Interviewer: The target is ribosomal-protein-alanine N-acetyltransferase from Bacillaceae: MNTIMKGLPNLETEHFHLRKINTDDIPAIFDYGSNPNVSKQVSWETHQTVADTRVFVDMIVEGYEQGTKALWGMELKSTGKLVGTIDFVTIQERHGNAEIGYVLSEECWGKGYMTEAARRIITYGFEELQLERIQARCFIENEGSARVMEKVGMLFEGTMRSAMFAKGKFHDLKMFAIVSEDYLKCRNNKRQSCE

The starting minibinder is: GEELGRQFFLKLRAAYRAVVALNRQVDGMTPAEARAAFAEVLRLKQAVLDFVEEHGLNPLFKNMARYIADQGEDILQRFLAEEARKRRRRQ

This is the structural model for those sequences.
Amino acid sequence: MNTIMKGLPNLETEHFHLRKINTDDIPAIFDYGSNPNVSKQVSWETHQTVADTRVFVDMIVEGYEQGTKALWGMELKSTGKLVGTIDFVTIQERHGNAEIGYVLSEECWGKGYMTEAARRIITYGFEELQLERIQARCFIENEGSARVMEKVGMLFEGTMRSAMFAKGKFHDLKMFAIVSEDYLKCRNNKRQSCE
Amino acid sequence: GEELGRQFFLKLRAAYRAVVALNRQVDGMTPAEARAAFAEVLRLKQAVLDFVEEHGLNPLFKNMARYIADQGEDILQRFLAEEARKRRRRQ
Repeated sequence: MNTIMKGLPNLETEHFHLRKINTDDIPAIFDYGSNPNVSKQVSWETHQTVADTRVFVDMIVEGYEQGTKALWGMELKSTGKLVGTIDFVTIQERHGNAEIGYVLSEECWGKGYMTEAARRIITYGFEELQLERIQARCFIENEGSARVMEKVGMLFEGTMRSAMFAKGKFHDLKMFAIVSEDYLKCRNNKRQSCE
Repeated sequence: GEELGRQFFLKLRAAYRAVVALNRQVDGMTPAEARAAFAEVLRLKQAVLDFVEEHGLNPLFKNMARYIADQGEDILQRFLAEEARKRRRRQ
């Protein structure tokens, strides 16, 4: 159970307010959560009705109240619309380890937006949460997610065979991670460009 | 409808709150008490799974219930490992 999420802060990027979600976001979340092109890229099932989305949002809000949920909504500054989420799916406080997960509305793909948000969350994880390692996994077919992980400075660590049961079958996953040493080297060299 | 969604949310929340309670209280428990508290998490998980199947709800909620229970299992296993370490040090 994640226990270090007291006072989950609002965060900012060039294009996003990263903030807690609430019940006003249900229509926007349903819009992308009911899109099969979006849901096929991730482990969770397509939202079938607005009621599905309401239960999902209500559970996230409960997690905020319990201090156990580290999920940010991605509010696009130009429209005010919530277009995705990014979260620490797990935090292993004893080991300083966390895993990120994310989803972005199809209309927002191909604009560098997910990379932008992920960089901000990674910075928060190392600098504010003092994590040692941040990892991410994706279906082997999900080239877009793998590219985001590479762009934020994660290194590929291997293919985990049959690592997740989802949507009626077992899936192979790619594992990526960035550790604090890699992050600090990149940050210390940013004044010279780190690519 | 709306009442069914509320009944379902309450079941999901009950499972979630049981794991939160376990996490907060486990250090004051005996191993037997911790196992019993986790058995309650499993009972609540099963109630959610049964409700999803009974009412044909979206399968995503089965995964949510499983994830909640996995968190509870991780709490129990870490606690039991620490208790074993404490017993070894006392010998």

Designer: All the structures and binding changes here are computed predictions, not laboratory measurements.

Interviewer: What does R24L do to the binder?

Designer: It is expected to hurt badly. Arg24, in helix 1, hydrogen-bonds to the side chain and backbone of target Gln66. Leucine's side chain can make neither bond, which may be why the variant has no reliable placement on the target.

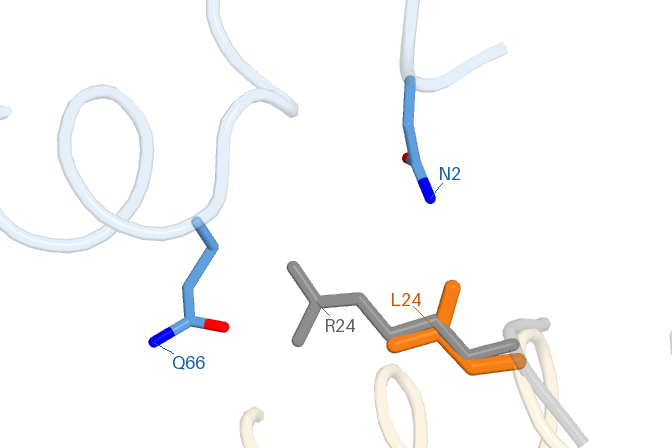
R24L is shown with the old side chain in gray, the new one in orange, and target Asn2 and Gln66 in blue. The close-ups each come from a single predicted structure, whose polar contacts are dashed; the text counts only contacts that most of the models share.

Interviewer: And Y16M, in the same helix?

Designer: Predicted binding is weaker. Tyr16 lies against target Met1, Met59, Glu62, Gly63 and Gln66 and hydrogen-bonds to Thr68. Methionine keeps only Met59 and Glu62, and binder Val19, Val20 and Asn23 lose contacts too. The broad ring and its hydroxyl probably help seat this stretch.

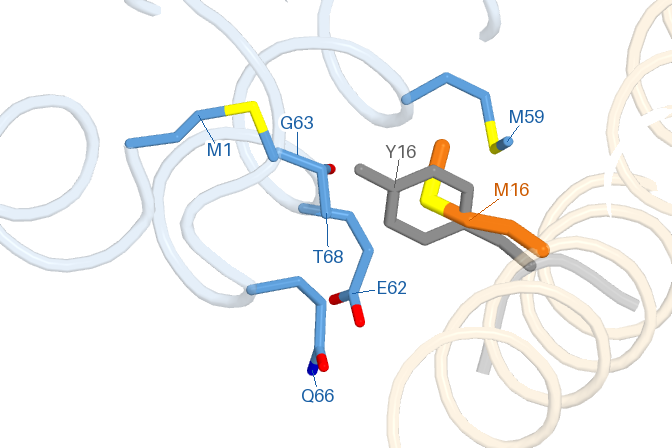
Y16M is shown with target Met1, Met59, Glu62, Gly63, Gln66 and Thr68.

Interviewer: What about F9H?

Designer: The modelled interaction gets much weaker. Phe9, in helix 1, rests on target Asp58 and Met59. The variant cannot be placed with confidence, but a smaller, more polar ring plausibly suits the greasy methionine less well.

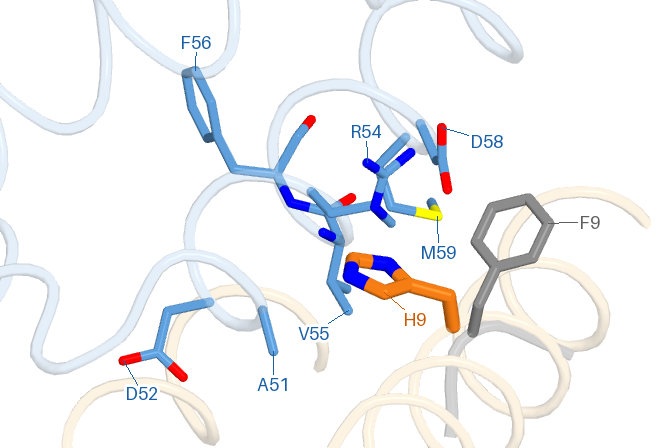
F9H is overlaid on the earlier design's pose, near target Val55, Asp58 and Met59.

Interviewer: How does R13K/Y16F/F61N fare?

Designer: Predicted binding is far weaker, with no dependable pose. Lysine alters the side chain lying against target Glu62, phenylalanine lacks the hydroxyl that bonds to Thr68, and asparagine removes a helix 3 ring from target Asp52 and Val55. The blame can't be assigned to one mutation.

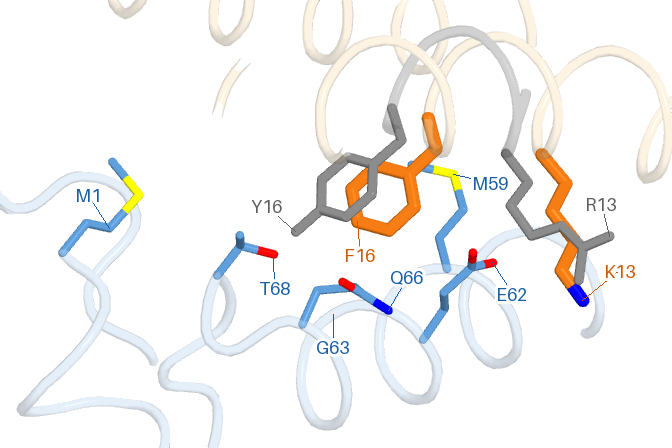
Y16F and R13K are shown with target residues including Met59, Glu62 and Thr68.

Interviewer: What happens with R17E?

Designer: It is expected to hurt severely. Arg17, in helix 1, forms a salt bridge with target Glu62. No convincing complex emerges with glutamate, which presumably turns attraction into repulsion. The starting sequence remains the working design.

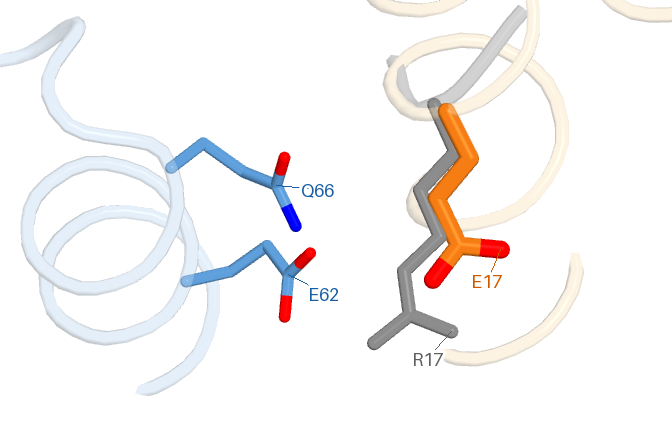
R17E is overlaid on the earlier design's pose, beside target Glu62 and Gln66.

Interviewer: And R78E, in helix 3?

Designer: Predicted binding is stronger. Arg78 only grazes target Met1, whereas Glu78 lies against target Arg94 and forms a salt bridge with it. A negative charge seems to suit this positive spot. R78E joins the working design.

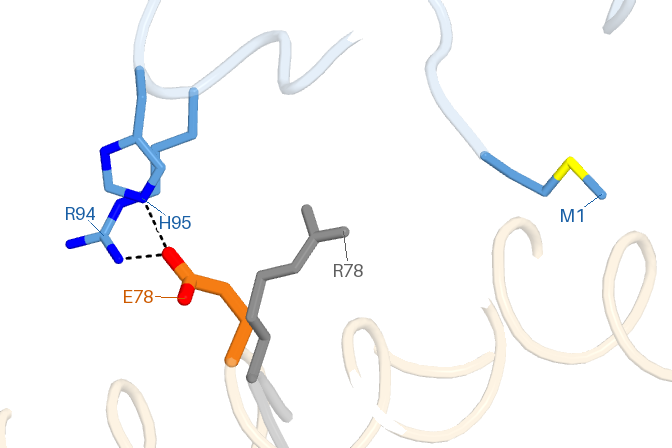
R78E is shown with target Met1, Arg94 and His95.

Interviewer: What does adding R13M/N58Y/Y67N do?

Designer: The modelled interaction weakens sharply, leaving no trustworthy pose. Beforehand, Arg13 touches target Glu62, the loop residue Asn58 hydrogen-bonds to target Asp52 and the Thr46 backbone, and Tyr67 bonds to the target's Val89 backbone while touching Thr90. Disturbing any of these could contribute.

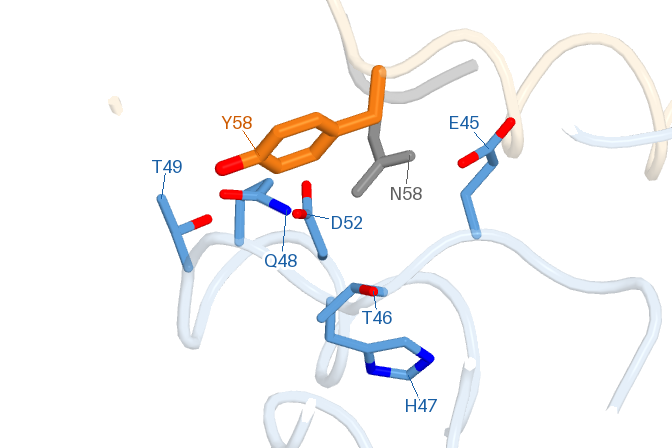
N58Y is overlaid on the earlier design's pose, near target Glu45, Thr46 and Asp52.

Interviewer: How about L12S?

Designer: Predicted binding is much weaker. Leu12, in helix 1, sits against target Met59. Serine still reaches it, but is small and polar, so it probably covers the methionine poorly. Binder Tyr16 also loses touch with target Met1.

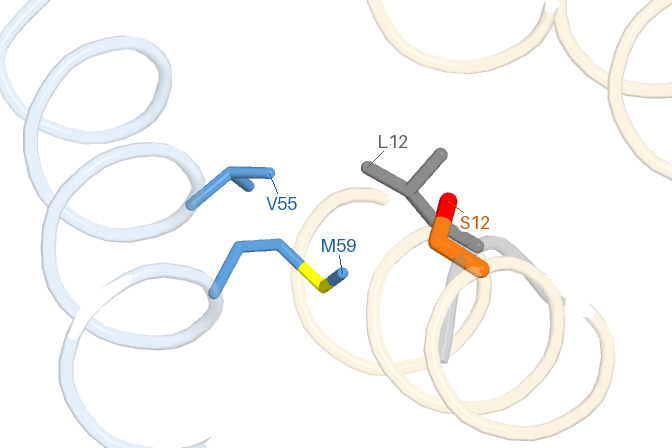
L12S is shown with target Val55 and Met59.

Interviewer: And V19I, further along that helix?

Designer: That is expected to hurt. Val19 touches target Met1, but isoleucine finds no stable contact. Binder Tyr16 also parts from Met1, and both it and Val20 lose target Gln66. The extra carbon may disturb a close fit.

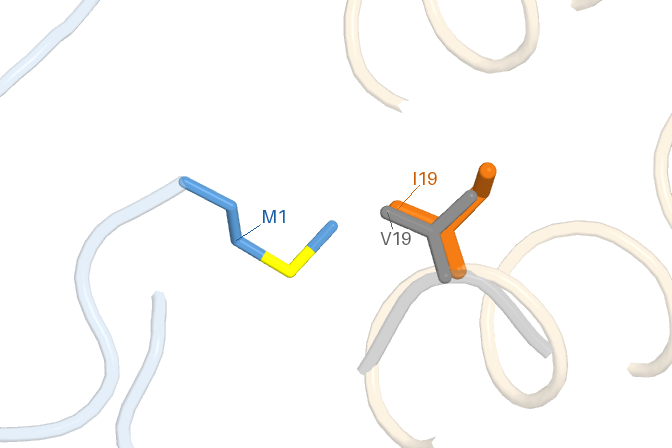
V19I is shown with target Met1.

Interviewer: What comes of N58H?

Designer: A far weaker modelled interaction, without a reliable pose. Asparagine's compact amide appears well matched to target Asp52 and the Thr46 backbone. Histidine can hydrogen-bond too, but its ring may not fit the same geometry.

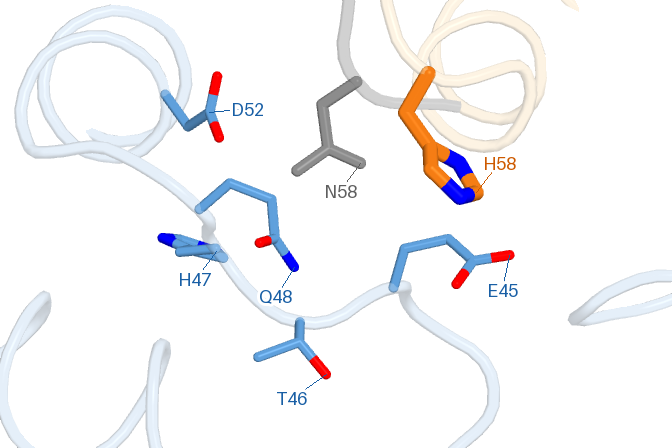
N58H is overlaid on the earlier design's pose, near target Thr46, His47 and Asp52.

Interviewer: What about I75F?

Designer: Predicted binding is about the same. Ile75, in helix 3, touches target Met1. Phenylalanine makes no lasting contact, and binder Asn23 loses Met1 as well, so these particular contacts seem dispensable. The working design keeps isoleucine.

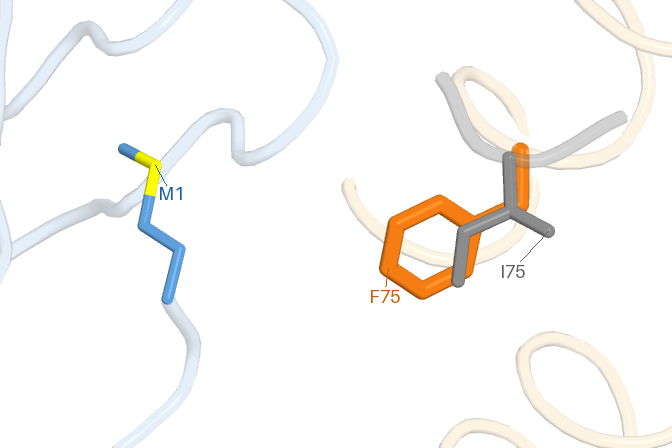
I75F is shown with target Met1.

Interviewer: How does F8T fare?

Designer: It is expected to help. Phe8, in helix 1, rests against target Val55, which threonine only brushes, and binder Asn23 loses target Met1. The contacts don't explain the gain. F8T is carried forward alongside R78E.

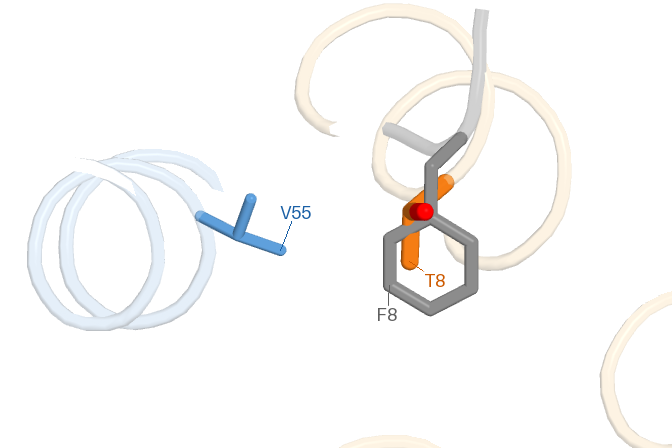
F8T is shown with target Val55.

Interviewer: And Y67L?

Designer: The modelled interaction hardly changes. Tyr67, in helix 3, touches Val89 on a target strand and hydrogen-bonds to its backbone. Leucine has no steady partner, suggesting that bond contributes little. The mutation is not kept.

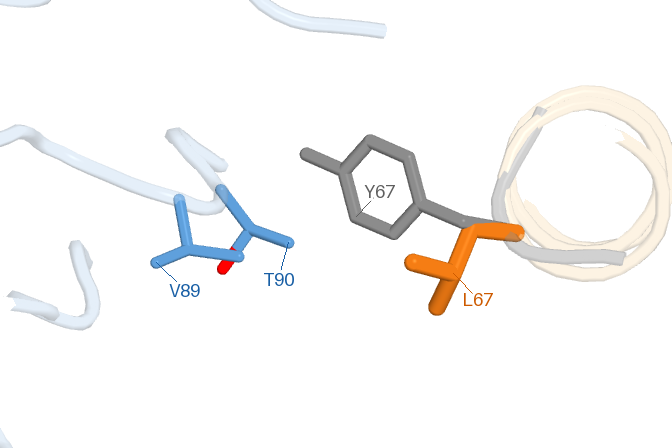
Y67L is shown with target Val89 and Thr90.

Interviewer: What does L60I do?

Designer: It leaves predicted binding roughly level. Early in helix 3, Leu60 touches target His47, while isoleucine meets Trp44 and Glu45 in the same loop. Binder Met64 loses target Met59, and binder Arg85 nears the like-charged target Arg94, possibly offsetting any benefit. Leucine stays.

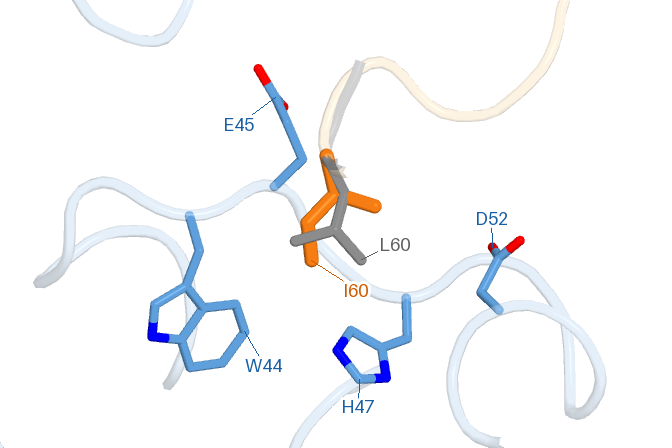
L60I is shown with target Trp44, Glu45, His47 and Asp52.

Interviewer: What happens with N63Q/Y67F/E73R?

Designer: The modelled interaction gets stronger. All three sit in helix 3. Asn63 scarcely reaches target Ser43 and Glu45, but the longer glutamine hydrogen-bonds to both backbones and lies against Trp44. Phe67 gives up tyrosine's hydrogen bond while touching target Val89 and Thr90. Position 73 has no steady target contact either way. Glutamine's reach is a plausible explanation, but no variant isolates it. All three enter the working design.

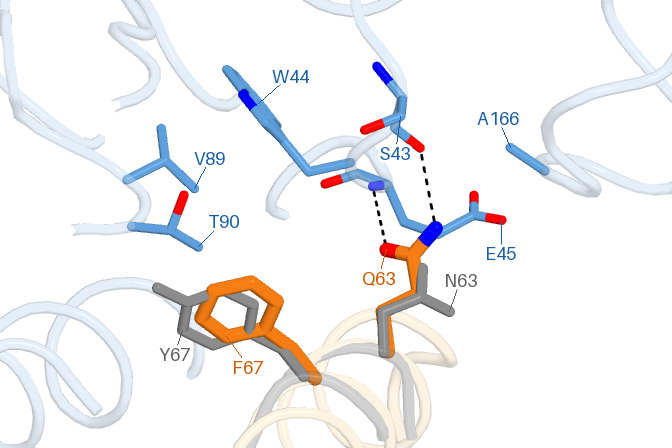
N63Q and Y67F are shown with target Ser43, Trp44, Glu45, Val89 and Thr90.

Interviewer: How about L60M?

Designer: It is expected to make little difference. Methionine keeps leucine's contact with target His47 and adds Glu45 and Asp52. The position seems to tolerate several hydrophobic shapes without rewarding extra contacts, and Leu60 is retained.

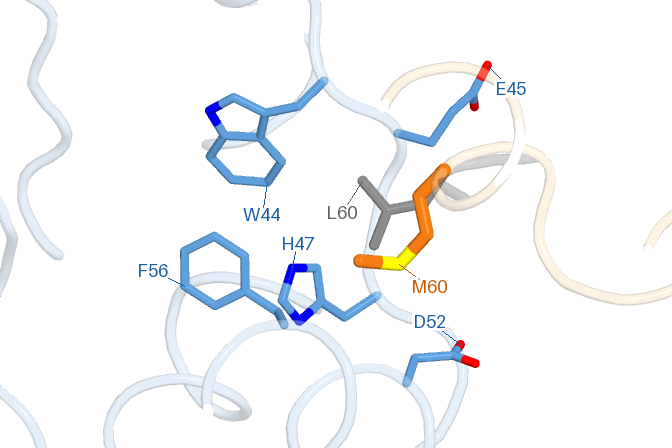
L60M is shown with target residues including Glu45, His47 and Asp52.

Interviewer: And N58Y by itself?

Designer: Predicted binding is far weaker. Tyrosine touches target Glu45, Thr46, His47 and Asp52 and bonds to the Glu45 backbone, but asparagine's bonds to Thr46 and Asp52 disappear. Binder Leu60 loses target His47, and binder Gln63 loses its Trp44 contact and Glu45 bond. As with histidine, a ring seems to disrupt a precise fit against this loop.

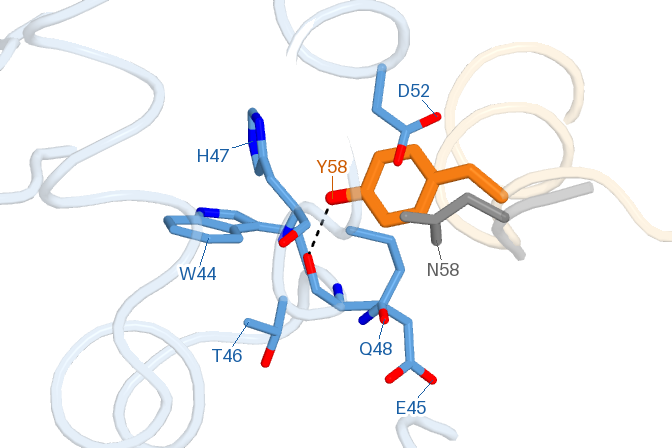
N58Y is shown with target Trp44, Glu45, Thr46, His47 and Asp52.

Interviewer: What does R13A do?

Designer: The modelled interaction stays much the same. Arg13 lies against target Glu62, while alanine only skims it and Met59, and binder Arg24 loses its bond to the side chain of target Gln66. The long side chain at 13 appears unnecessary, though the working design keeps it.

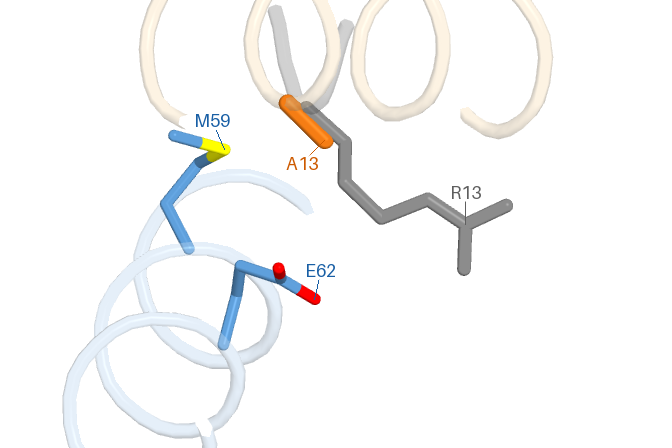
R13A is shown with target Met59 and Glu62.

Interviewer: Which design comes out best overall?

Designer: The one carrying F8T/N63Q/Y67F/E73R/R78E, with a confidently modelled interface and far stronger predicted binding than the start: GEELGRQTFLKLRAAYRAVVALNRQVDGMTPAEARAAFAEVLRLKQAVLDFVEEHGLNPLFKQMARFIADQGRDILQEFLAEEARKRRRRQ

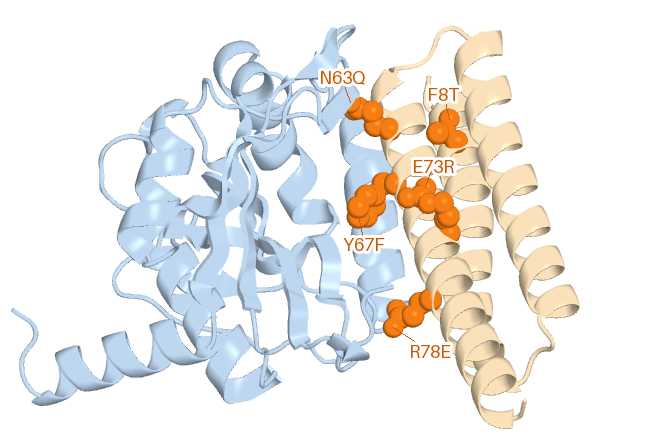
The final complex is shown with the target in pale blue, the binder in pale orange, and side chains that differ from the start as orange spheres.

Interviewer: What does this target want from a binder?

Designer: Along binder helix 1, the predictions favor hydrophobic Phe9 and Leu12 against target Met59, a broad Tyr16 reaching Thr68, and compact Val19 beside Met1. They favor arginines at 17 and 24, pairing with target Glu62 and Gln66, and threonine over phenylalanine at 8.

Elsewhere, they favor Asn58's small amide for target Thr46 and Asp52, and an acidic residue at 78, where the final design's glutamate pairs with target Arg94 and hydrogen-bonds to His95. Binder Gln63, Phe67 and Arg73 are favored as a set. Positions 13, 60, 67 and 75 tolerate the single mutations tried.

The changes to avoid, on these predictions, are polar replacements at 9 or 12, methionine at 16, a negative charge at 17, extra bulk at 19, a side chain that cannot hydrogen-bond at 24, and rings at 58.